Side chain by side chain: a minibinder against a four-helix bundle

The starting design is a helical minibinder of 92 residues, set against a four-helix bundle protein from Cyanophyceae, possibly one domain of a larger chain. Its first two helices lie along a largely hydrophobic surface of the target, while helices 4 and 5 cover a neighbouring face.

Target sequence: MTFDLIRVGANCSEAKAAQSTKDFISKYEIALKEIHEFIFWIEIFIEAELVDAPKFSLLLEEANSIAKILAASIKKLKEKPS

Starting binder: MDVYEFIKEEIKEFREEYKKSGEDYGTALAKFLIKLKKKLSKFIKDLLVAAGKITEEDGKILEELINNSEGFMAYLYERFPSTKEKFEKALQ

Binder helix 1 meets the target's Phe3, Leu5 and Phe56. Helix 2 follows the target from Ile30 past Phe38 and Trp41 to Leu50, and helices 4 and 5 gather around the target's Phe40. All structures here are computed, and each change in binding is a prediction model's rating of the interface, not a measurement. Every trial mutates the binder, starting from the running best.

Trial 1 makes Phe43→Ile in helix 2, and the modelled interface improves. The phenylalanine has no consistent partner, and isoleucine only grazes the target's Phe45. Nearby, however, binder Leu40 gains the target's Phe38 and Phe45, and binder Ser41 reaches the target's Trp41. Removing the ring may let the helix settle closer. This becomes the running best.

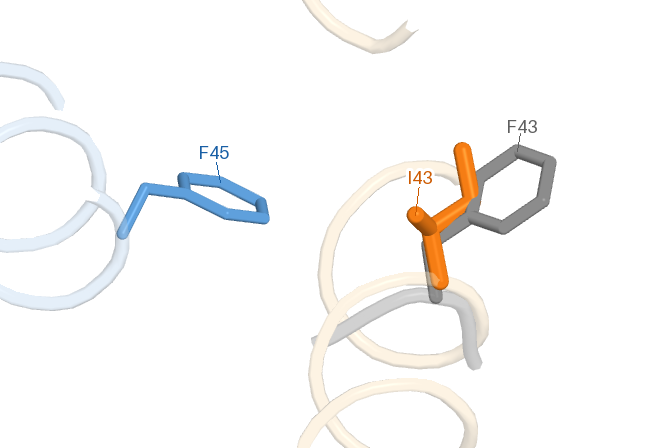
Phe43→Ile beside target Phe45, with the old side chain in gray, the new one in orange and the target's residues in blue. These views use one predicted model apiece and draw its polar contacts as dashes; the discussion ignores those that don't recur across predictions.

Trial 2 combines Val3→Asp in helix 1 with Ala30→Arg in helix 2, giving a far poorer predicted binder. Val3 normally rests against the target's Phe45 and Val51, and Ala30 against its Ile30 and Ala31. The variant cannot be placed reliably. Burying charges in greasy sites is a likely cause, though neither mutation can be blamed alone. Both are dropped.

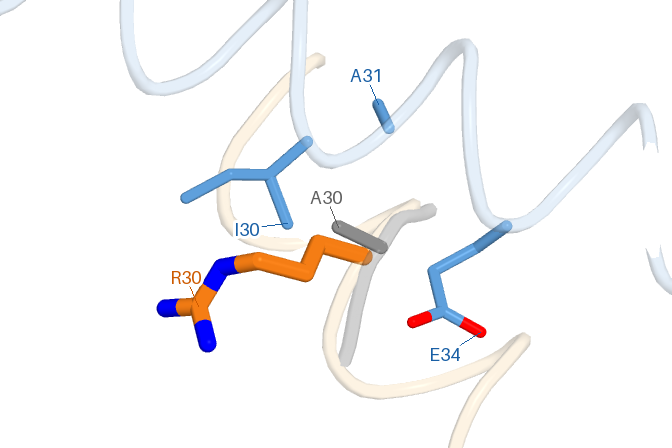
Ala30→Arg with target Ile30, Ala31 and Glu34.

In trial 3, Ile7→Trp and Ala30→Phe together are predicted to be severely damaging. Ile7, in helix 1, touches the target's Phe56 beforehand, but the variant yields no trustworthy arrangement to compare. Both replacements are hydrophobic, so excess bulk at one or both sites is a plausible reason. Neither is kept.

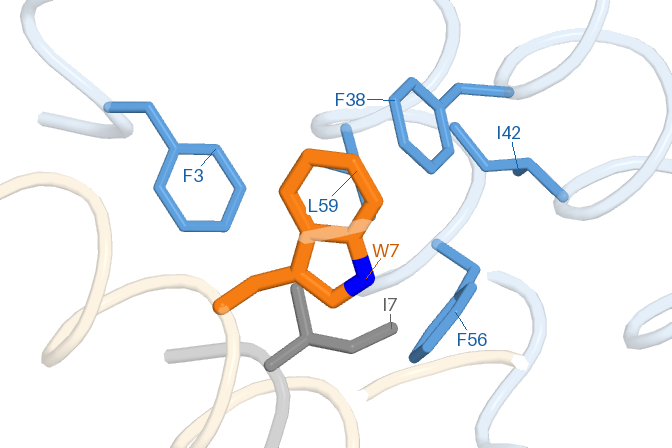
Ile7→Trp among target Phe3, Phe38, Ile42, Phe56 and Leu59.

Trial 4 pairs Ser41→Ile in helix 2 with Thr83→Leu in helix 5 and comes out about level by the score. Isoleucine meets the target's Trp41, as serine does. Leucine keeps threonine's contacts with the target's Glu43 and Ile44 but gives up its Phe40. The extra hydrophobic surface brings no net gain, so the running best stands.

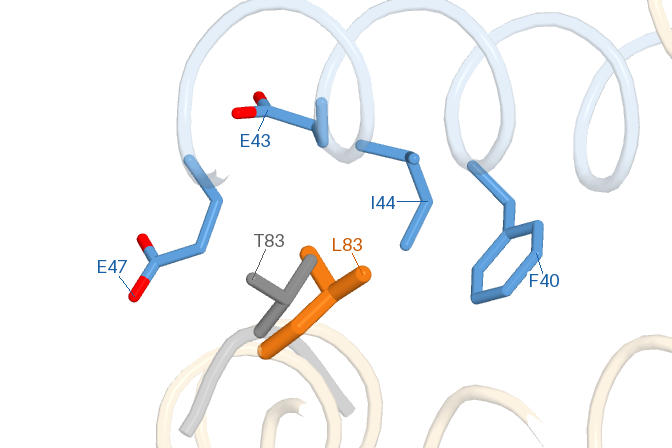
Thr83→Leu with target Phe40, Glu43, Ile44 and Glu47.

Trial 5 tries Ala30→Val alone, and the modelled interface deteriorates. Valine touches the same target residues, Ile30 and Ala31, and binder Thr27 even gains a hydrogen bond to the target's Lys27. The contacts do not explain the loss, but a tight space would fit all three larger replacements tried here. Alanine stays.

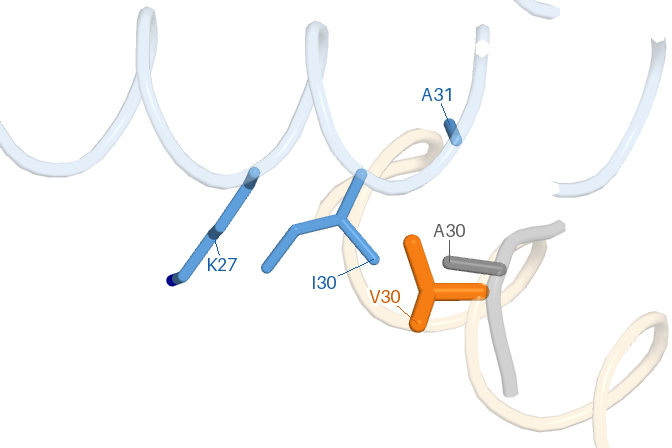
Ala30→Val beside target Lys27, Ile30 and Ala31.

Arg15→Leu, the helix 1 mutation of trial 6, is predicted to be tolerated, without benefit. Arginine forms a salt bridge with the target's Asp4 and leans on its Leu5, whereas leucine contacts the target's Leu5 and Val8. Hydrophobic packing seems to make up for the lost charge pair. The design retains arginine.

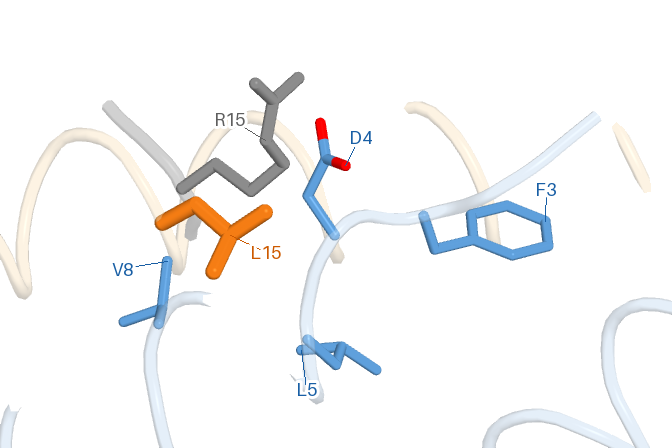
Arg15→Leu near target Phe3, Asp4, Leu5 and Val8.

Trial 7 introduces Phe72→Glu in helix 4, and predicted binding hardly changes. A ring contact with the target's Trp41 gives way to a salt bridge with its Lys33. Elsewhere, binder Ile66 picks up that tryptophan while binder Leu40 loses some packing. The gains and losses apparently cancel, and the mutation is set aside.

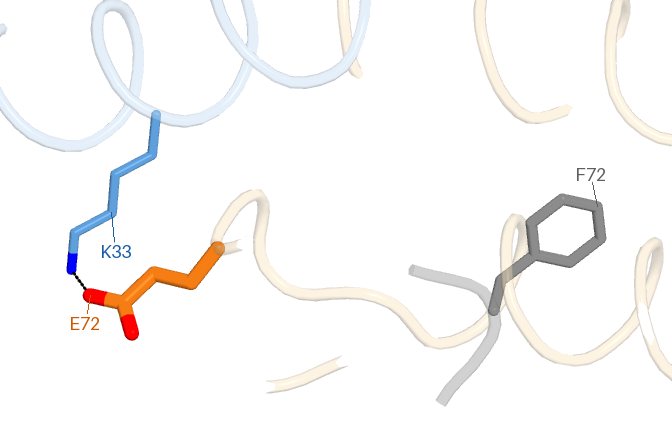
Phe72→Glu with target Lys33, the old binder overlaid on the new pose.

Trial 8, Lys53→Ala, is far inferior by the score. This loop lysine lies against the target's Ala48, while alanine makes no lasting contact. Binder Ser82 also loses a hydrogen bond to the target's Glu47, and binder Thr83 parts from the target's Ile44. The long side chain may help organize this end of the interface, and it is retained.

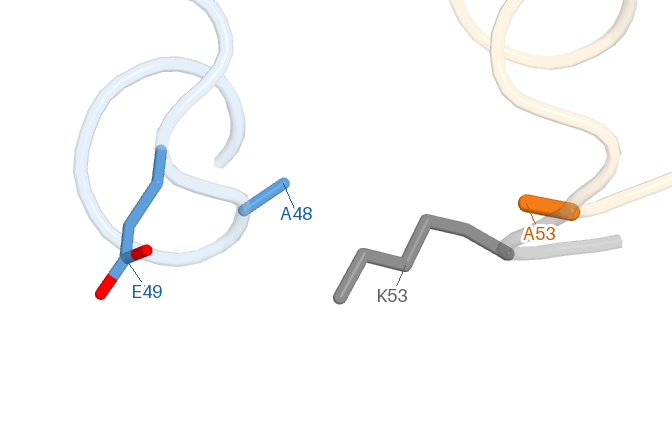
Lys53→Ala beside target Ala48 and Glu49.

Trial 9 brings Gly26→Val in helix 2 and Leu91→Thr in helix 5, producing a better predicted binder. Glycine only skims the target's Tyr28 and Ala31, whereas valine nestles against its Lys27, Tyr28 and Leu70. Threonine simply keeps leucine's contact with the target's His36. Filling the space at position 26 is an appealing explanation, but the mutations are not tested separately. Both enter the running best.

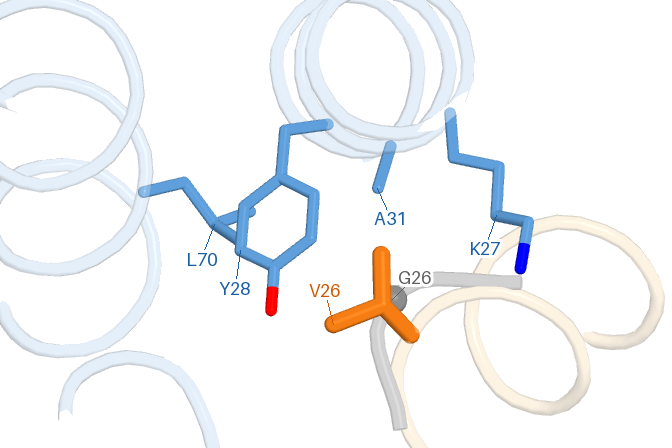
Gly26→Val among target Lys27, Tyr28, Ala31 and Leu70.

With Lys37→Ile in trial 10, the modelled interface holds about steady. The helix 2 lysine forms salt bridges with the target's Glu34 and Glu37 but also sits near its like-charged Lys33. Isoleucine instead lies against both glutamates and the target's Phe38 and Trp41. Packing and relief from repulsion may offset the missing bridges. Lysine remains.

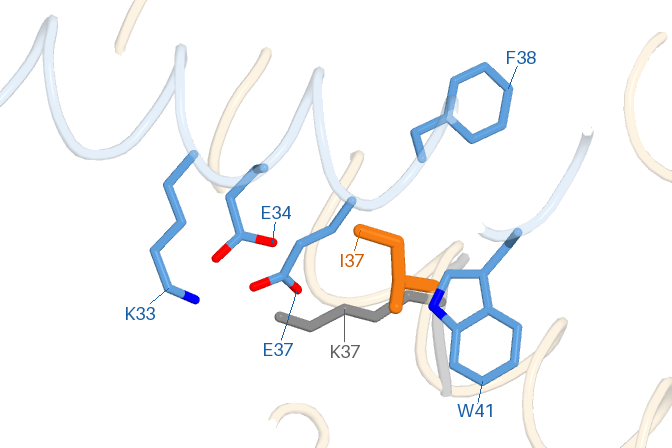
Lys37→Ile with target Lys33, Glu34, Glu37, Phe38 and Trp41.

Trial 11 joins Leu33→Trp in helix 2 to Phe87→Thr in helix 5, and the modelled interface deteriorates sharply. Tryptophan finds only leucine's existing partners, the target's Glu34, Ile35 and Phe38. Threonine keeps the target's Phe40 but loses its His36, and the salt bridge from binder Asp24 to target Lys27 disappears. Crowding at one site, thinner packing at the other, or both could be responsible. The pair is rejected.

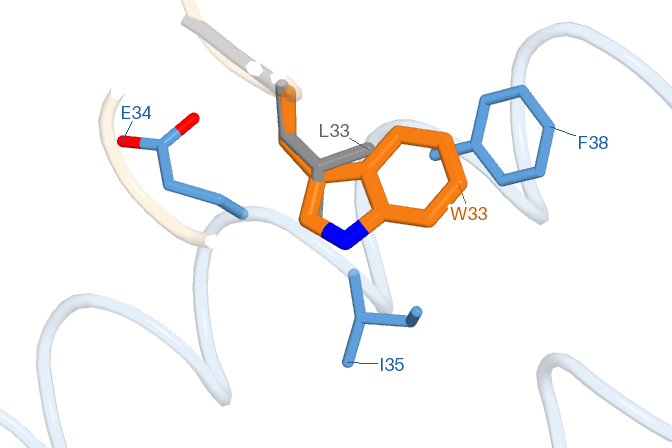
Leu33→Trp against target Glu34, Ile35 and Phe38.

Trial 12 tests Ile7→Trp by itself and gives a poorer predicted binder. In the running best, isoleucine touches the target's Phe38. Tryptophan adds the target's Ile42, Phe45, Phe56 and Leu59, yet binder Leu40 loses its hold on Phe38. The large ring may disturb its neighbours, a reminder that more contacts need not mean a closer fit. Isoleucine stays.

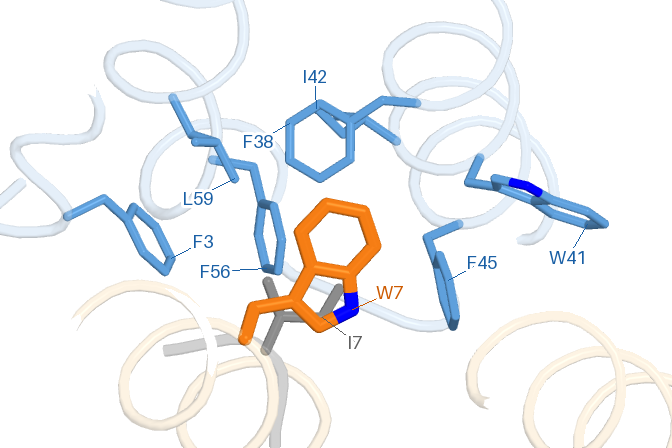
Ile7→Trp amid target residues including Phe38, Ile42, Phe45, Phe56 and Leu59.

In trial 13, Leu76→Val in helix 4 is predicted to be damaging. Leucine reaches the target's Trp41, while valine contacts its Phe40 and Ile44 instead. The shorter reach may matter, as may valine's weaker preference for helices. The running best is unchanged.

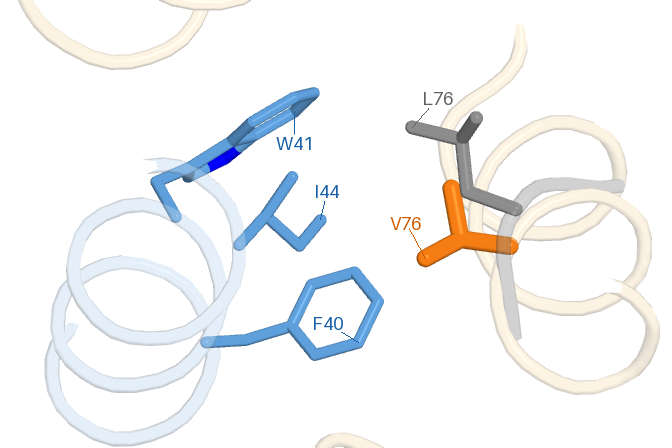
Leu76→Val near target Phe40, Trp41 and Ile44.

Trial 14 makes Ser82→Lys in helix 5 and is neither superior nor inferior by the score. Both residues touch the target's Glu47 and hydrogen-bond to it through the binder's backbone, which probably explains why the side chain matters little. Serine is retained.

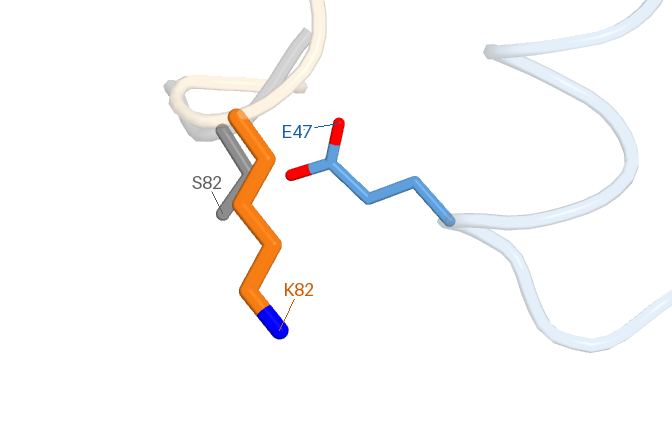
Ser82→Lys beside target Glu47.

Leu48→Phe, in trial 15, makes a much poorer predicted binder. Near the end of helix 2, leucine meets the target's Leu50, and phenylalanine adds its Ile44 and Ala48. Meanwhile, binder Leu40, Ile43 and Ile44 lose their respective contacts with target Phe38, Phe45 and Ile44. The ring may be wedging the helix away, and it is not adopted.

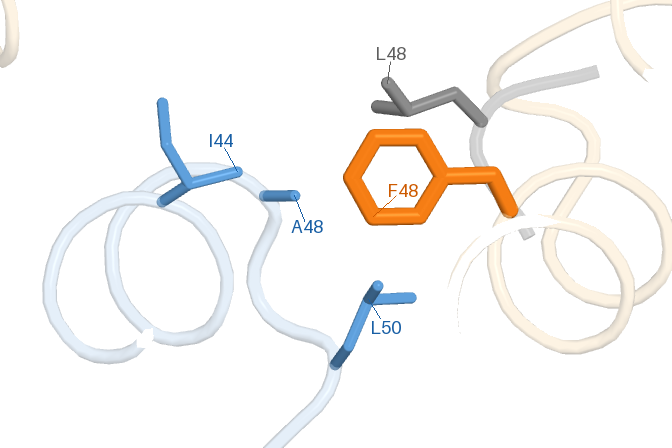
Leu48→Phe with target Ile44, Ala48 and Leu50.

Trial 16 applies Phe80→Ser, which is predicted to be highly damaging. From the loop before helix 5, phenylalanine covers the target's Ile44, Glu47 and Ala48. Serine holds none of them, and binder Met73 and Tyr77 also lose the target's Phe40. The ring appears to anchor this region, and it stays.

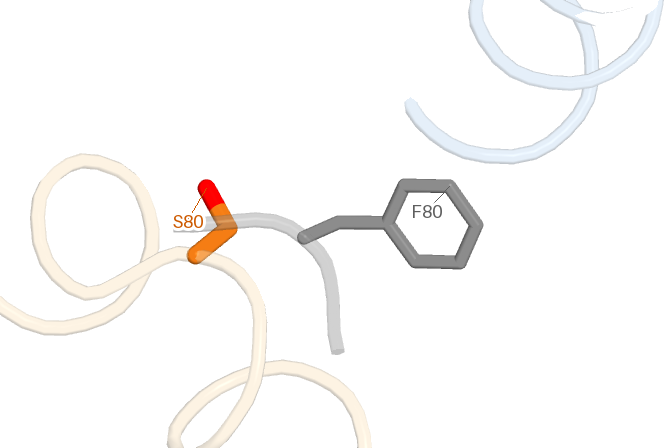
Phe80→Ser, with the old binder overlaid on the new pose and no target residue near enough to draw.

Trial 17 makes Ser41→Met in helix 2, and the variant is superior by the score. Both side chains touch the target's Trp41, and binder Lys86 gains packing against the target's Glu43. Flexible methionine may fit over the tryptophan ring better than small serine or branched isoleucine, although isoleucine appears only in a double mutant and the contacts do not settle the question. Methionine is kept.

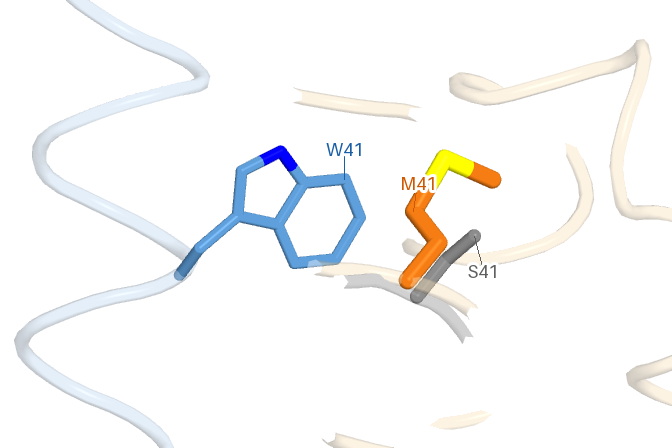
Ser41→Met beside target Trp41.

The overall best carries Gly26→Val, Ser41→Met, Phe43→Ile and Leu91→Thr, and is a far better predicted binder than the start.

Its sequence: MDVYEFIKEEIKEFREEYKKSGEDYVTALAKFLIKLKKKLMKIIKDLLVAAGKITEEDGKILEELINNSEGFMAYLYERFPSTKEKFEKATQ

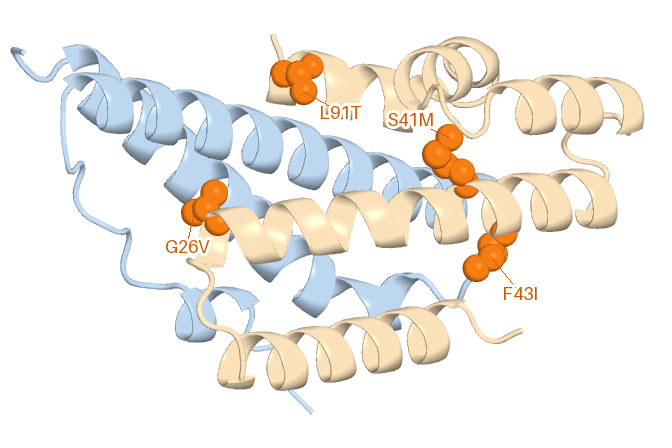
The final complex, with the target in pale blue, the binder in pale orange and side chains that differ from the start as orange spheres.

For this target, the predictions favor a closely seated helix 2 lined with moderately sized hydrophobic side chains. Binder Leu33, Leu40, Met41, Ile43 and Ile44 cover the target's aromatic stretch of Phe38, Trp41 and Phe45. Toward one end, the binder does best with a small alanine at 30 and with Val26, tested only alongside Thr91. Toward the other, it favors leucine at 48 and 76, the long Lys53 and the aromatic Phe80.

There is more predicted freedom at binder positions 15, 37 and 72, where salt bridges and hydrophobic packing trade about evenly, and at 82, where the backbone makes the hydrogen bond. The changes to avoid are enlarging Ala30, putting big rings at 7 or 48, and trimming the side chains at 53, 76 or 80.